# Side-chain recognition between a minibinder and a DUF6878 domain-containing protein

The target is a DUF6878 domain-containing protein from Alphaproteobacteria.

Target sequence: MTDATQPALDMAAIMQRFSQWEADAAKLVPENKARLFARLASAGITLVTVTFDGYGDSGQIEDVAAFIGDQPAELSGGAVEVRMLDYGAGQPVANYLSASEAIENLAYDLLRQTHCGWENNDGAYGEFTFDVTAGTITLDYNERFTSSENHAHEW

Starting minibinder sequence: MSRREVFEELKEELPPEGRRYAEAAYPLSGELDAEEFDEFARRLPDRFSPRMYRMLRRMFEALIEANR

A model of the two together, with the target as the first chain:
Amino acid sequence: MTDATQPALDMAAIMQRFSQWEADAAKLVPENKARLFARLASAGITLVTVTFDGYGDSGQIEDVAAFIGDQPAELSGGAVEVRMLDYGAGQPVANYLSASEAIENLAYDLLRQTHCGWENNDGAYGEFTFDVTAGTITLDYNERFTSSENHAHEW
Amino acid sequence: MSRREVFEELKEELPPEGRRYAEAAYPLSGELDAEEFDEFARRLPDRFSPRMYRMLRRMFEALIEANR
Repeated sequence: MTDATQPALDMAAIMQRFSQWEADAAKLVPENKARLFARLASAGITLVTVTFDGYGDSGQIEDVAAFIGDQPAELSGGAVEVRMLDYGAGQPVANYLSASEAIENLAYDLLRQTHCGWENNDGAYGEFTFDVTAGTITLDYNERFTSSENHAHEW
Repeated sequence: MSRREVFEELKEELPPEGRRYAEAAYPLSGELDAEEFDEFARRLPDRFSPRMYRMLRRMFEALIEANR
């Protein structure tokens, strides 16, 4: 009975496909990082800092700053190719973003991979350092939490 | 409005942190009804802030309605 015996909804299978999509999309990060760093290097950028804050319902990048050595620099120049995998798609699709958009996209991808849910509840805040010279990204990540202490008195 | 047009309109309203999970809402609305999406989301609590869940849930319902 192919028509009258539909497979029951298999929630575990749907969750696995979703997780596989997350994993497959994450595999694009190294090549997207490489394209971004090459563009930044060609512009002479040596360092980018990205701050974020997940408190207060917004959960967004707060600032992106670029440097040539110790001097602030503008993020200018042509588009950066960023490849993205849509859910259920057979292959990634190229998108062309500004340098600042590509930086933000990569930062959100890294937050999702390392600290999924960073914007929940009390949220988290922190800073990425994109060291273009070294070819590294480091993350200073800070979780907020709420605690209480009971004090009782009697007279 | 077509299903695609509904998706594109609602996607523009989402905050950036929810955009990636919005990309899944389009095909999932063809597999799950709204109650099944609630169950799906409950099994992945670390993926959805309360705000993101509410926005994605509204998008999901609108996509299901547009598919009918």

All structures, and all verdicts on whether a substitution strengthens, weakens or maintains binding, are computed rather than measured.

## 1. E17→D + E31→G

Substituting E17→D + E31→G in the binder's second helix is predicted to be severely damaging. In the starting design, E17 rests against target G59 and E119, while E31 forms a salt bridge with target R17. The variant cannot be placed reliably on the target. Aspartate keeps the charge but shortens its reach, and glycine both removes a charge and tends to loosen a helix, so either substitution could be responsible. The starting design remains the incumbent.

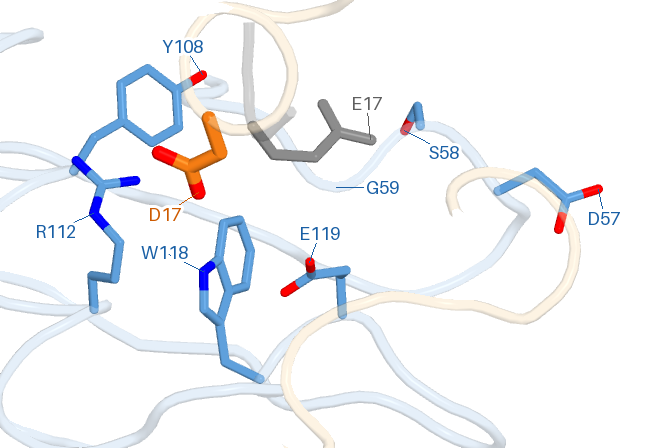
E17→D laid onto the earlier pose, with the old side chain in gray, the new one in orange and target residues, including G59, R112 and E119, in blue. The close-ups each come from a single predicted structure, whose polar contacts are dashed; the description keeps to bonds found in a majority of the models.

## 2. R51→K

R51→K, in the fourth helix, is predicted to be tolerated. The arginine only grazes target loop residue D57 and its neighbor S58, whereas the lysine settles against D57. Binder R47 also gains packing against target E22. The positive charge beside the aspartate is conserved, which may explain why little changes, and the incumbent is kept.

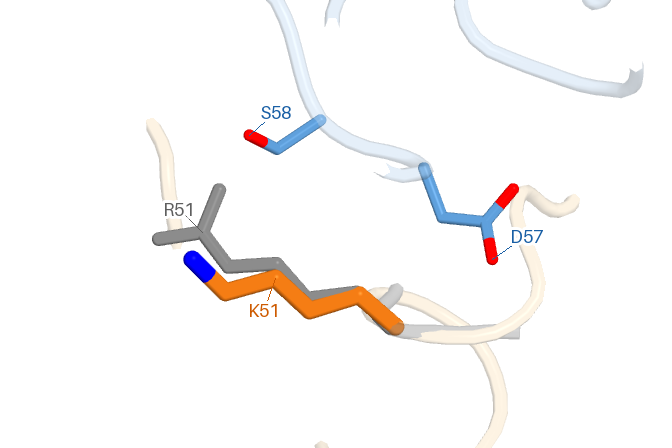
R51→K beside target D57 and S58.

## 3. M1→R + V6→I

Predicted affinity holds steady with M1→R + V6→I. Position 1 is the binder's amino terminus and position 6 lies in its first helix, and neither engages the target consistently before or after substitution. A hydrogen bond appears between binder E17 and target W118, but it brings no evident benefit, and the pair is not carried forward.

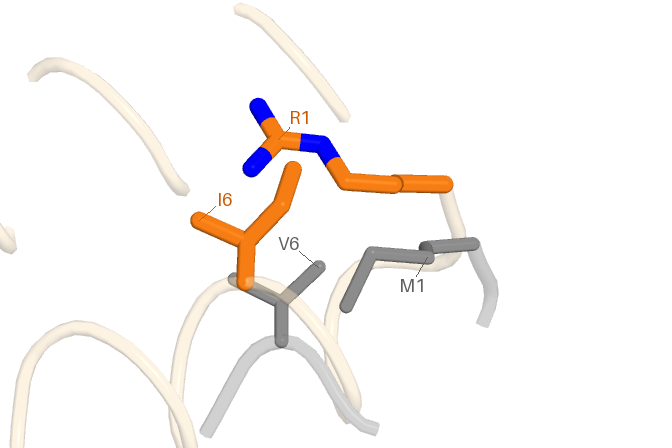
M1→R + V6→I, with no target residue near enough to be drawn.

## 4. R43→Q

With R43→Q in the third helix, predicted affinity falls sharply. R43 lies against M11 and M15 of a target helix, and the glutamine variant has no dependable bound arrangement. Both partners are nonpolar, a reminder that arginine offers a long aliphatic stem as well as a charge. Glutamine may be too short to cover the two methionines, although an effect of the lost charge cannot be excluded. The incumbent retains R43.

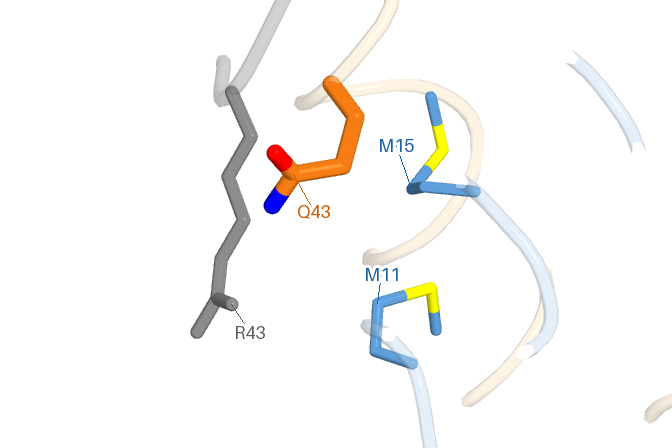
R43→Q with target M11 and M15.

## 5. E31→D + L32→V

E31→D + L32→V is predicted to diminish binding greatly. In the incumbent, E31 ends the second helix and pairs with target R17, and L32 in the following loop touches target L9. With both replaced, the binder's position on the target becomes uncertain.

Each substitution preserves chemical class while shortening the side chain, so loss of reach is a plausible cause, though the two effects cannot be separated. Neither substitution is kept.

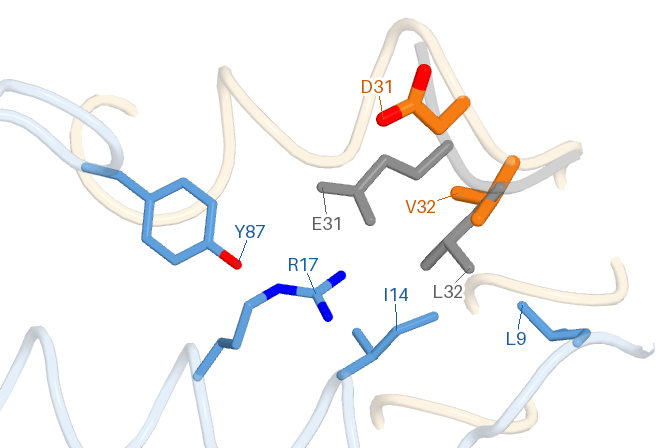
E31→D + L32→V superimposed on the earlier pose, with target L9, I14, R17 and Y87.

## 6. R20→Y + E36→Q

R20→Y + E36→Q is predicted to boost binding greatly. R20, in the binder's second helix, lies against target W21 and R112, which puts two positive charges close together. Tyrosine keeps both partners without that repulsion. In the third helix, Q36 contacts target L9 just as the glutamate does.

Elsewhere, binder E17 gains a salt bridge with target R112, and binder P15 and P16 meet target strand residues S58 and Q60, respectively. Binder Y21 loses its hydrogen bond to target E22. A neutral aromatic ring should suit a site made of tryptophan and arginine, which makes Y20 an attractive explanation, but a contribution from Q36 cannot be ruled out. This design becomes the incumbent, with both substitutions.

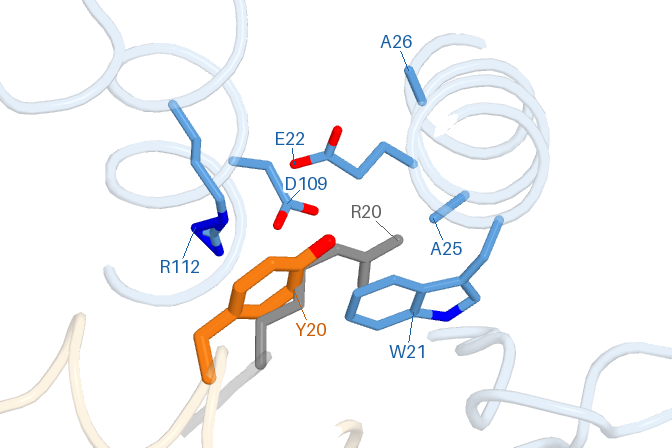
R20→Y among target residues including W21, E22, D109 and R112.

## 7. E31→W

Predicted affinity falls with E31→W. The tryptophan still lies against target R17, but the salt bridge at the end of the binder's second helix is gone. Aromatic rings can associate favorably with arginine, yet here such contact appears to be a poor exchange for an opposite charge. Because the substitution is made alone, it gives direct support for glutamate at this position, and the incumbent keeps E31.

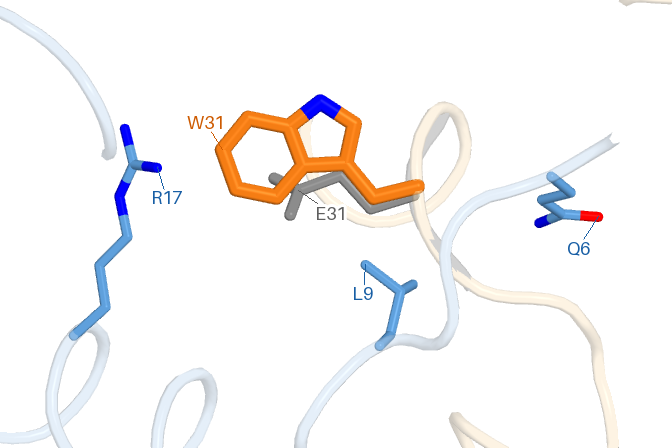
E31→W with target Q6, L9 and R17.

## 8. E17→Q

E17→Q leaves predicted binding essentially unchanged. The binder's salt bridge to target R112 becomes a hydrogen bond, and packing against target W118 and E119 persists. Binder D46 gains a backbone hydrogen bond to target N120, and binder S49 comes against target D57.

Neutralizing the side chain also removes a like-charge encounter with target E119, so lost attraction and relieved repulsion may roughly cancel. Length and hydrogen bonding seem to matter more than charge here. The incumbent stands.

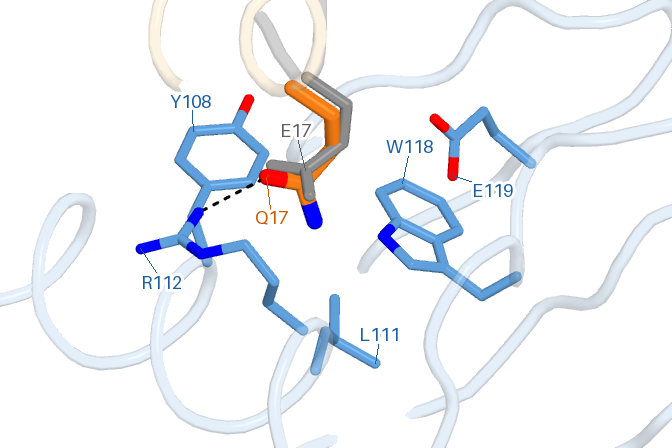
E17→Q with target Y108, L111, R112, W118 and E119.

## 9. A24→V

A24→V, in the second helix, is predicted to be advantageous. Alanine faces an aromatic cluster formed by target F18, W21 and Y87, and valine contacts the same residues with a larger nonpolar surface, probably filling the space among the rings more completely.

Neighboring contacts also adjust. Binder Y21 loses its packing against target F18, while binder E17 gains packing against target R112 and binder D46 a backbone hydrogen bond to target N120. The V24 design becomes the incumbent.

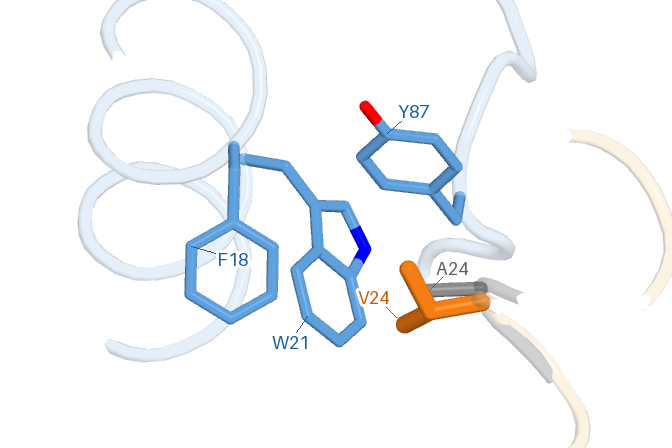
A24→V with target F18, W21 and Y87.

## 10. A25→V

Predicted affinity rises with A25→V, at the next position along the second helix. Neither alanine nor valine makes a lasting contact with the target, so the interface contacts do not explain the gain. The larger side chain might improve packing within the binder, but that is conjecture. V25 is carried forward in the new incumbent.

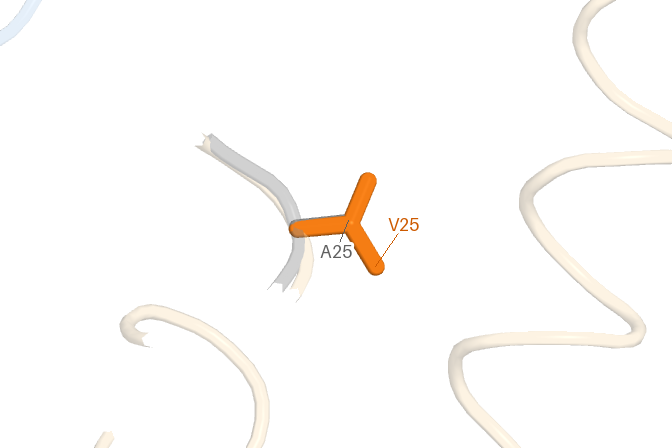
A25→V, with no target residue close enough to appear.

## 11. R51→K

Applied to the present incumbent, R51→K is again predicted to be neutral. R51 now lies against target D57 and donates a hydrogen bond to the backbone of target G56. Lysine preserves the D57 packing and exchanges the G56 bond for a backbone hydrogen bond with D57. This target loop appears to accept either arrangement, and R51 stays.

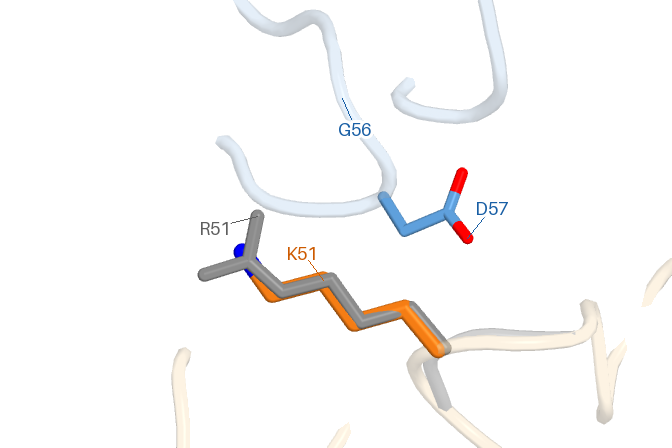
R51→K beside target G56 and D57.

## 12. E23→L + R51→Y

The combination E23→L + R51→Y is predicted to be tolerated. Position 23, in the binder's second helix, only brushes target Y87 as either glutamate or leucine. Y51 behaves much like the lysine before it, resting on target D57 and forming a backbone hydrogen bond with it, and binder S49 also gains packing against D57. Unless the two substitutions offset each other, position 51 does not need a positive charge. The incumbent is unchanged.

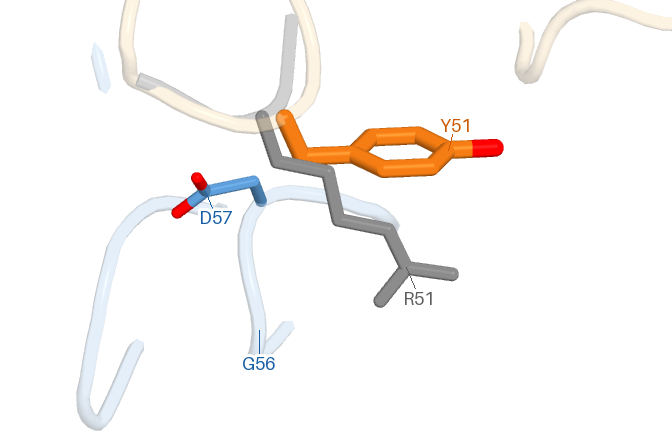
R51→Y beside target G56 and D57.

## 13. P16→S

P16→S has little effect on predicted affinity. The proline, at the start of the binder's second helix, touches target Q60 and Y108, while serine keeps only Y108. The Q60 contact therefore seems dispensable. Both residues are common at the beginnings of helices, which may help the exchange pass easily. The incumbent keeps its proline.

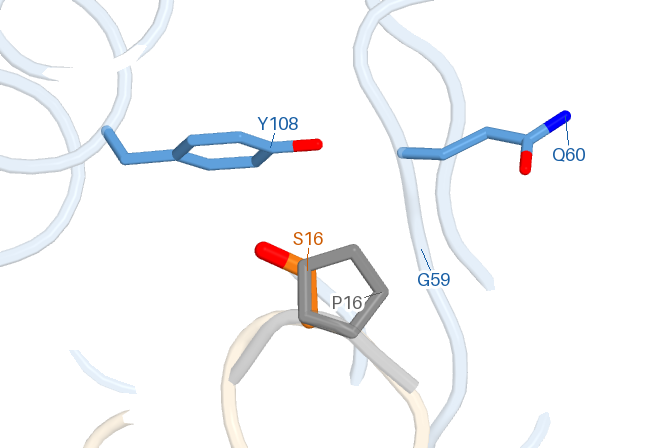
P16→S with target G59, Q60 and Y108.

## 14. M52→L

Binding is predicted to be preserved by M52→L in the fourth helix. Methionine makes only glancing contact with target D57 and E119, and leucine only with D57. Binder S49 again gains packing against target D57. Exchanging one nonpolar side chain for another at the margin of the interface apparently matters little, and the substitution is not adopted.

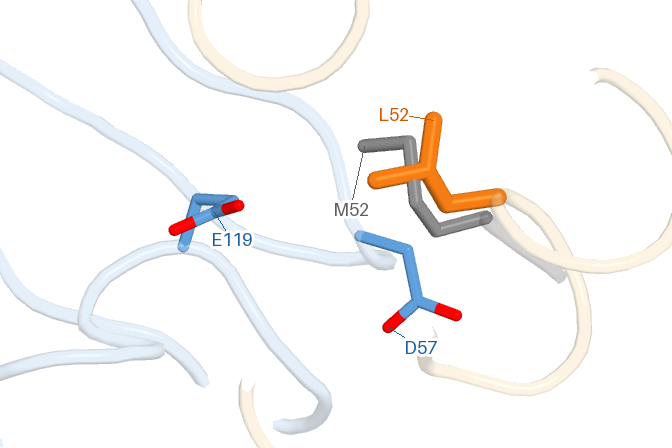
M52→L near target D57 and E119.

## 15. Y20→D

Predicted affinity falls steeply with Y20→D. The aspartate forms a salt bridge with target R112, but it gives up the tyrosine's packing against target W21 and R112 and brings a negative charge close to target D109. The losses extend further, as binder P16 parts from target Q60, binder E17 leaves target W118, and binder D46 loses its backbone hydrogen bond to target N120.

A new ion pair evidently need not repay lost packing, especially when a like charge is also nearby. The incumbent retains Y20.

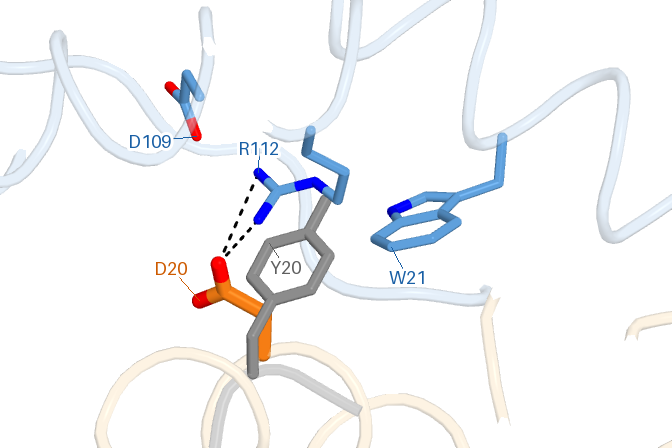
Y20→D with target W21, D109 and R112.

## 16. Y20→P

Y20→P is predicted to be severely damaging. Proline still touches target W21 but no longer reaches target R112, which meets binder Y21 instead. Binder E17 loses both its salt bridge to target R112 and its packing against target W118. Binder P16 separates from target Q60, and binder E23 approaches the like charge of target D86.

Proline lacks the amide hydrogen needed within a helix, so local distortion probably compounds the loss of the aromatic ring. The design is set aside.

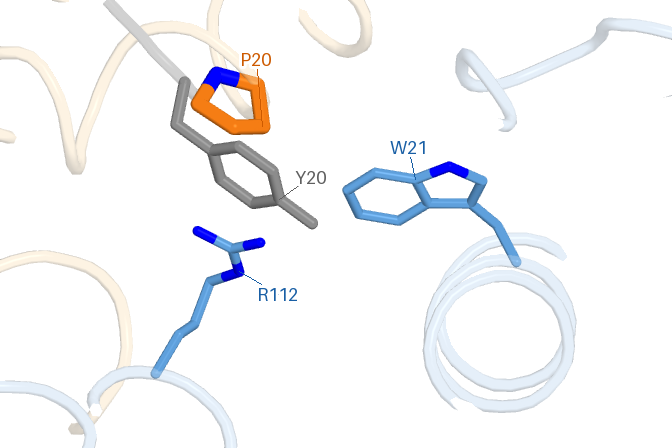
Y20→P with target W21 and R112.

## 17. L44→Q

L44→Q, in the loop after the third helix, leaves predicted affinity about level. Leucine lies against target M15 and F18, and glutamine maintains both contacts. Its methylene groups can presumably cover this nonpolar patch despite the polar amide at the tip, so a strictly hydrophobic residue does not seem necessary. The incumbent keeps L44.

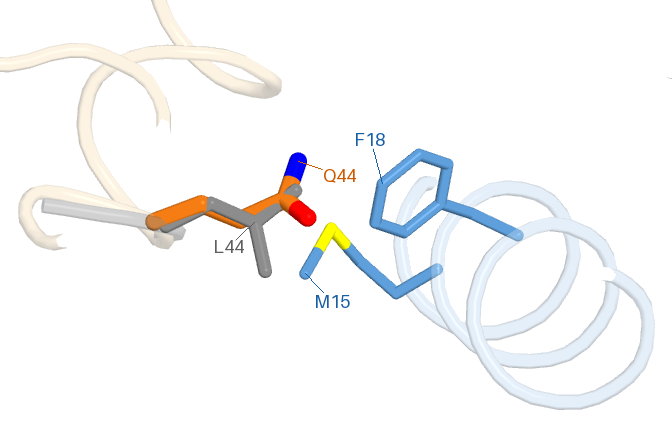
L44→Q with target M15 and F18.

## 18. V24→D + L32→K

Together, V24→D + L32→K are predicted to diminish binding drastically. In the incumbent, V24 sits among target F18, W21 and Y87, and loop residue L32 now leans on target I14. No trustworthy complex emerges for the variant.

Both substitutions put a charge where a nonpolar contact stood. Burying aspartate among aromatic rings should be particularly costly, since it must shed water without finding a countercharge, but the lysine may share the blame. Neither is carried forward.

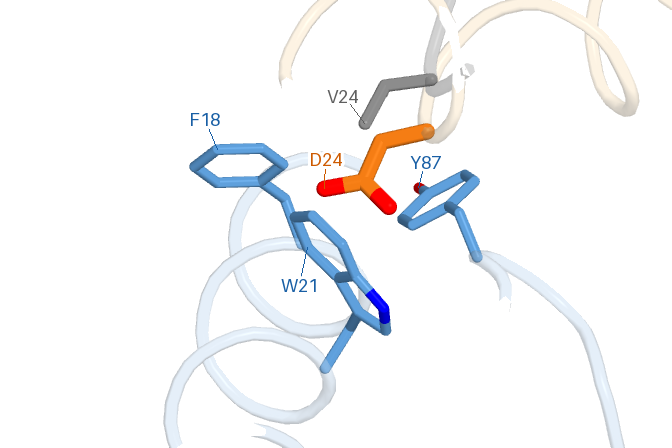
V24→D overlaid on the earlier pose, with target F18, W21 and Y87.

## 19. L44→D

L44→D is predicted to be damaging. Where leucine covers target M15 and F18, aspartate loses the methionine and scarcely reaches the phenylalanine. Since glutamine is tolerated at this position, polarity alone is an unlikely cause. The shorter side chain, its full negative charge or both probably prevent useful packing, and the incumbent stands.

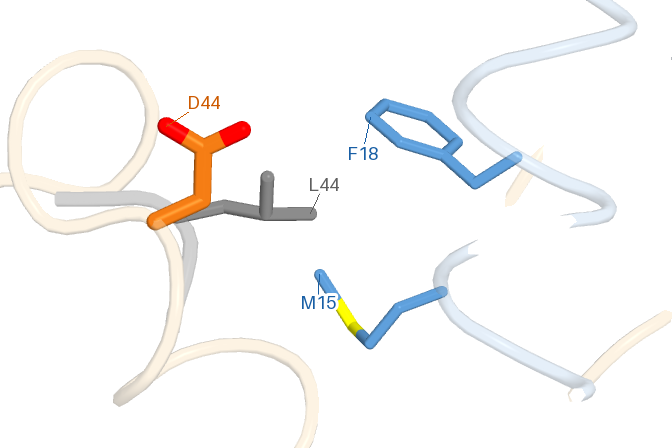
L44→D with target M15 and F18.

## The final design and the target's preferences

The best design overall is design 10, which carries R20→Y + A24→V + A25→V + E36→Q. It is predicted to bind far better than the starting design, and its interface is modelled with confidence.

Final minibinder sequence: MSRREVFEELKEELPPEGRYYAEVVYPLSGELDAEQFDEFARRLPDRFSPRMYRMLRRMFEALIEANR

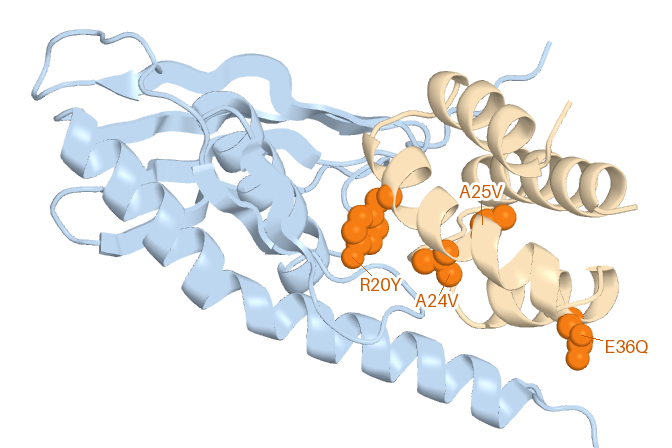
The whole final complex, with the target in pale blue, the binder in pale orange and the side chains that differ from the start as orange spheres.

The predictions favor a binder whose second helix presents uncharged side chains to the target's aromatic residues. Tyrosine at position 20 suits target W21 and R112, and valine at position 24 does better than alanine among target F18, W21 and Y87. Valine is also favored at position 25, without steady target contact. Polar interactions flank this center: glutamate or glutamine at position 17 reaches target R112, and glutamate at position 31 pairs with target R17.

Along the target's nonpolar stretch of M11, I14, M15 and F18, the modelled interface includes binder L32, E39, F40, R43 and L44. Arginine is strongly preferred to glutamine at position 43, while position 44 accepts leucine or glutamine. Binder F40 and the salt bridge from binder R47 to target E22 are present in both the starting and final designs, but neither is tested by substitution. Binder positions 16, 23, 51 and 52 accept the replacements tried.

The predictions disfavor aspartate or proline at binder position 20, tryptophan at 31 and aspartate at 44. On the less certain evidence of paired substitutions, they also argue against shortening the side chains at 17, 31 and 32, and against placing a charge at 24 or 32.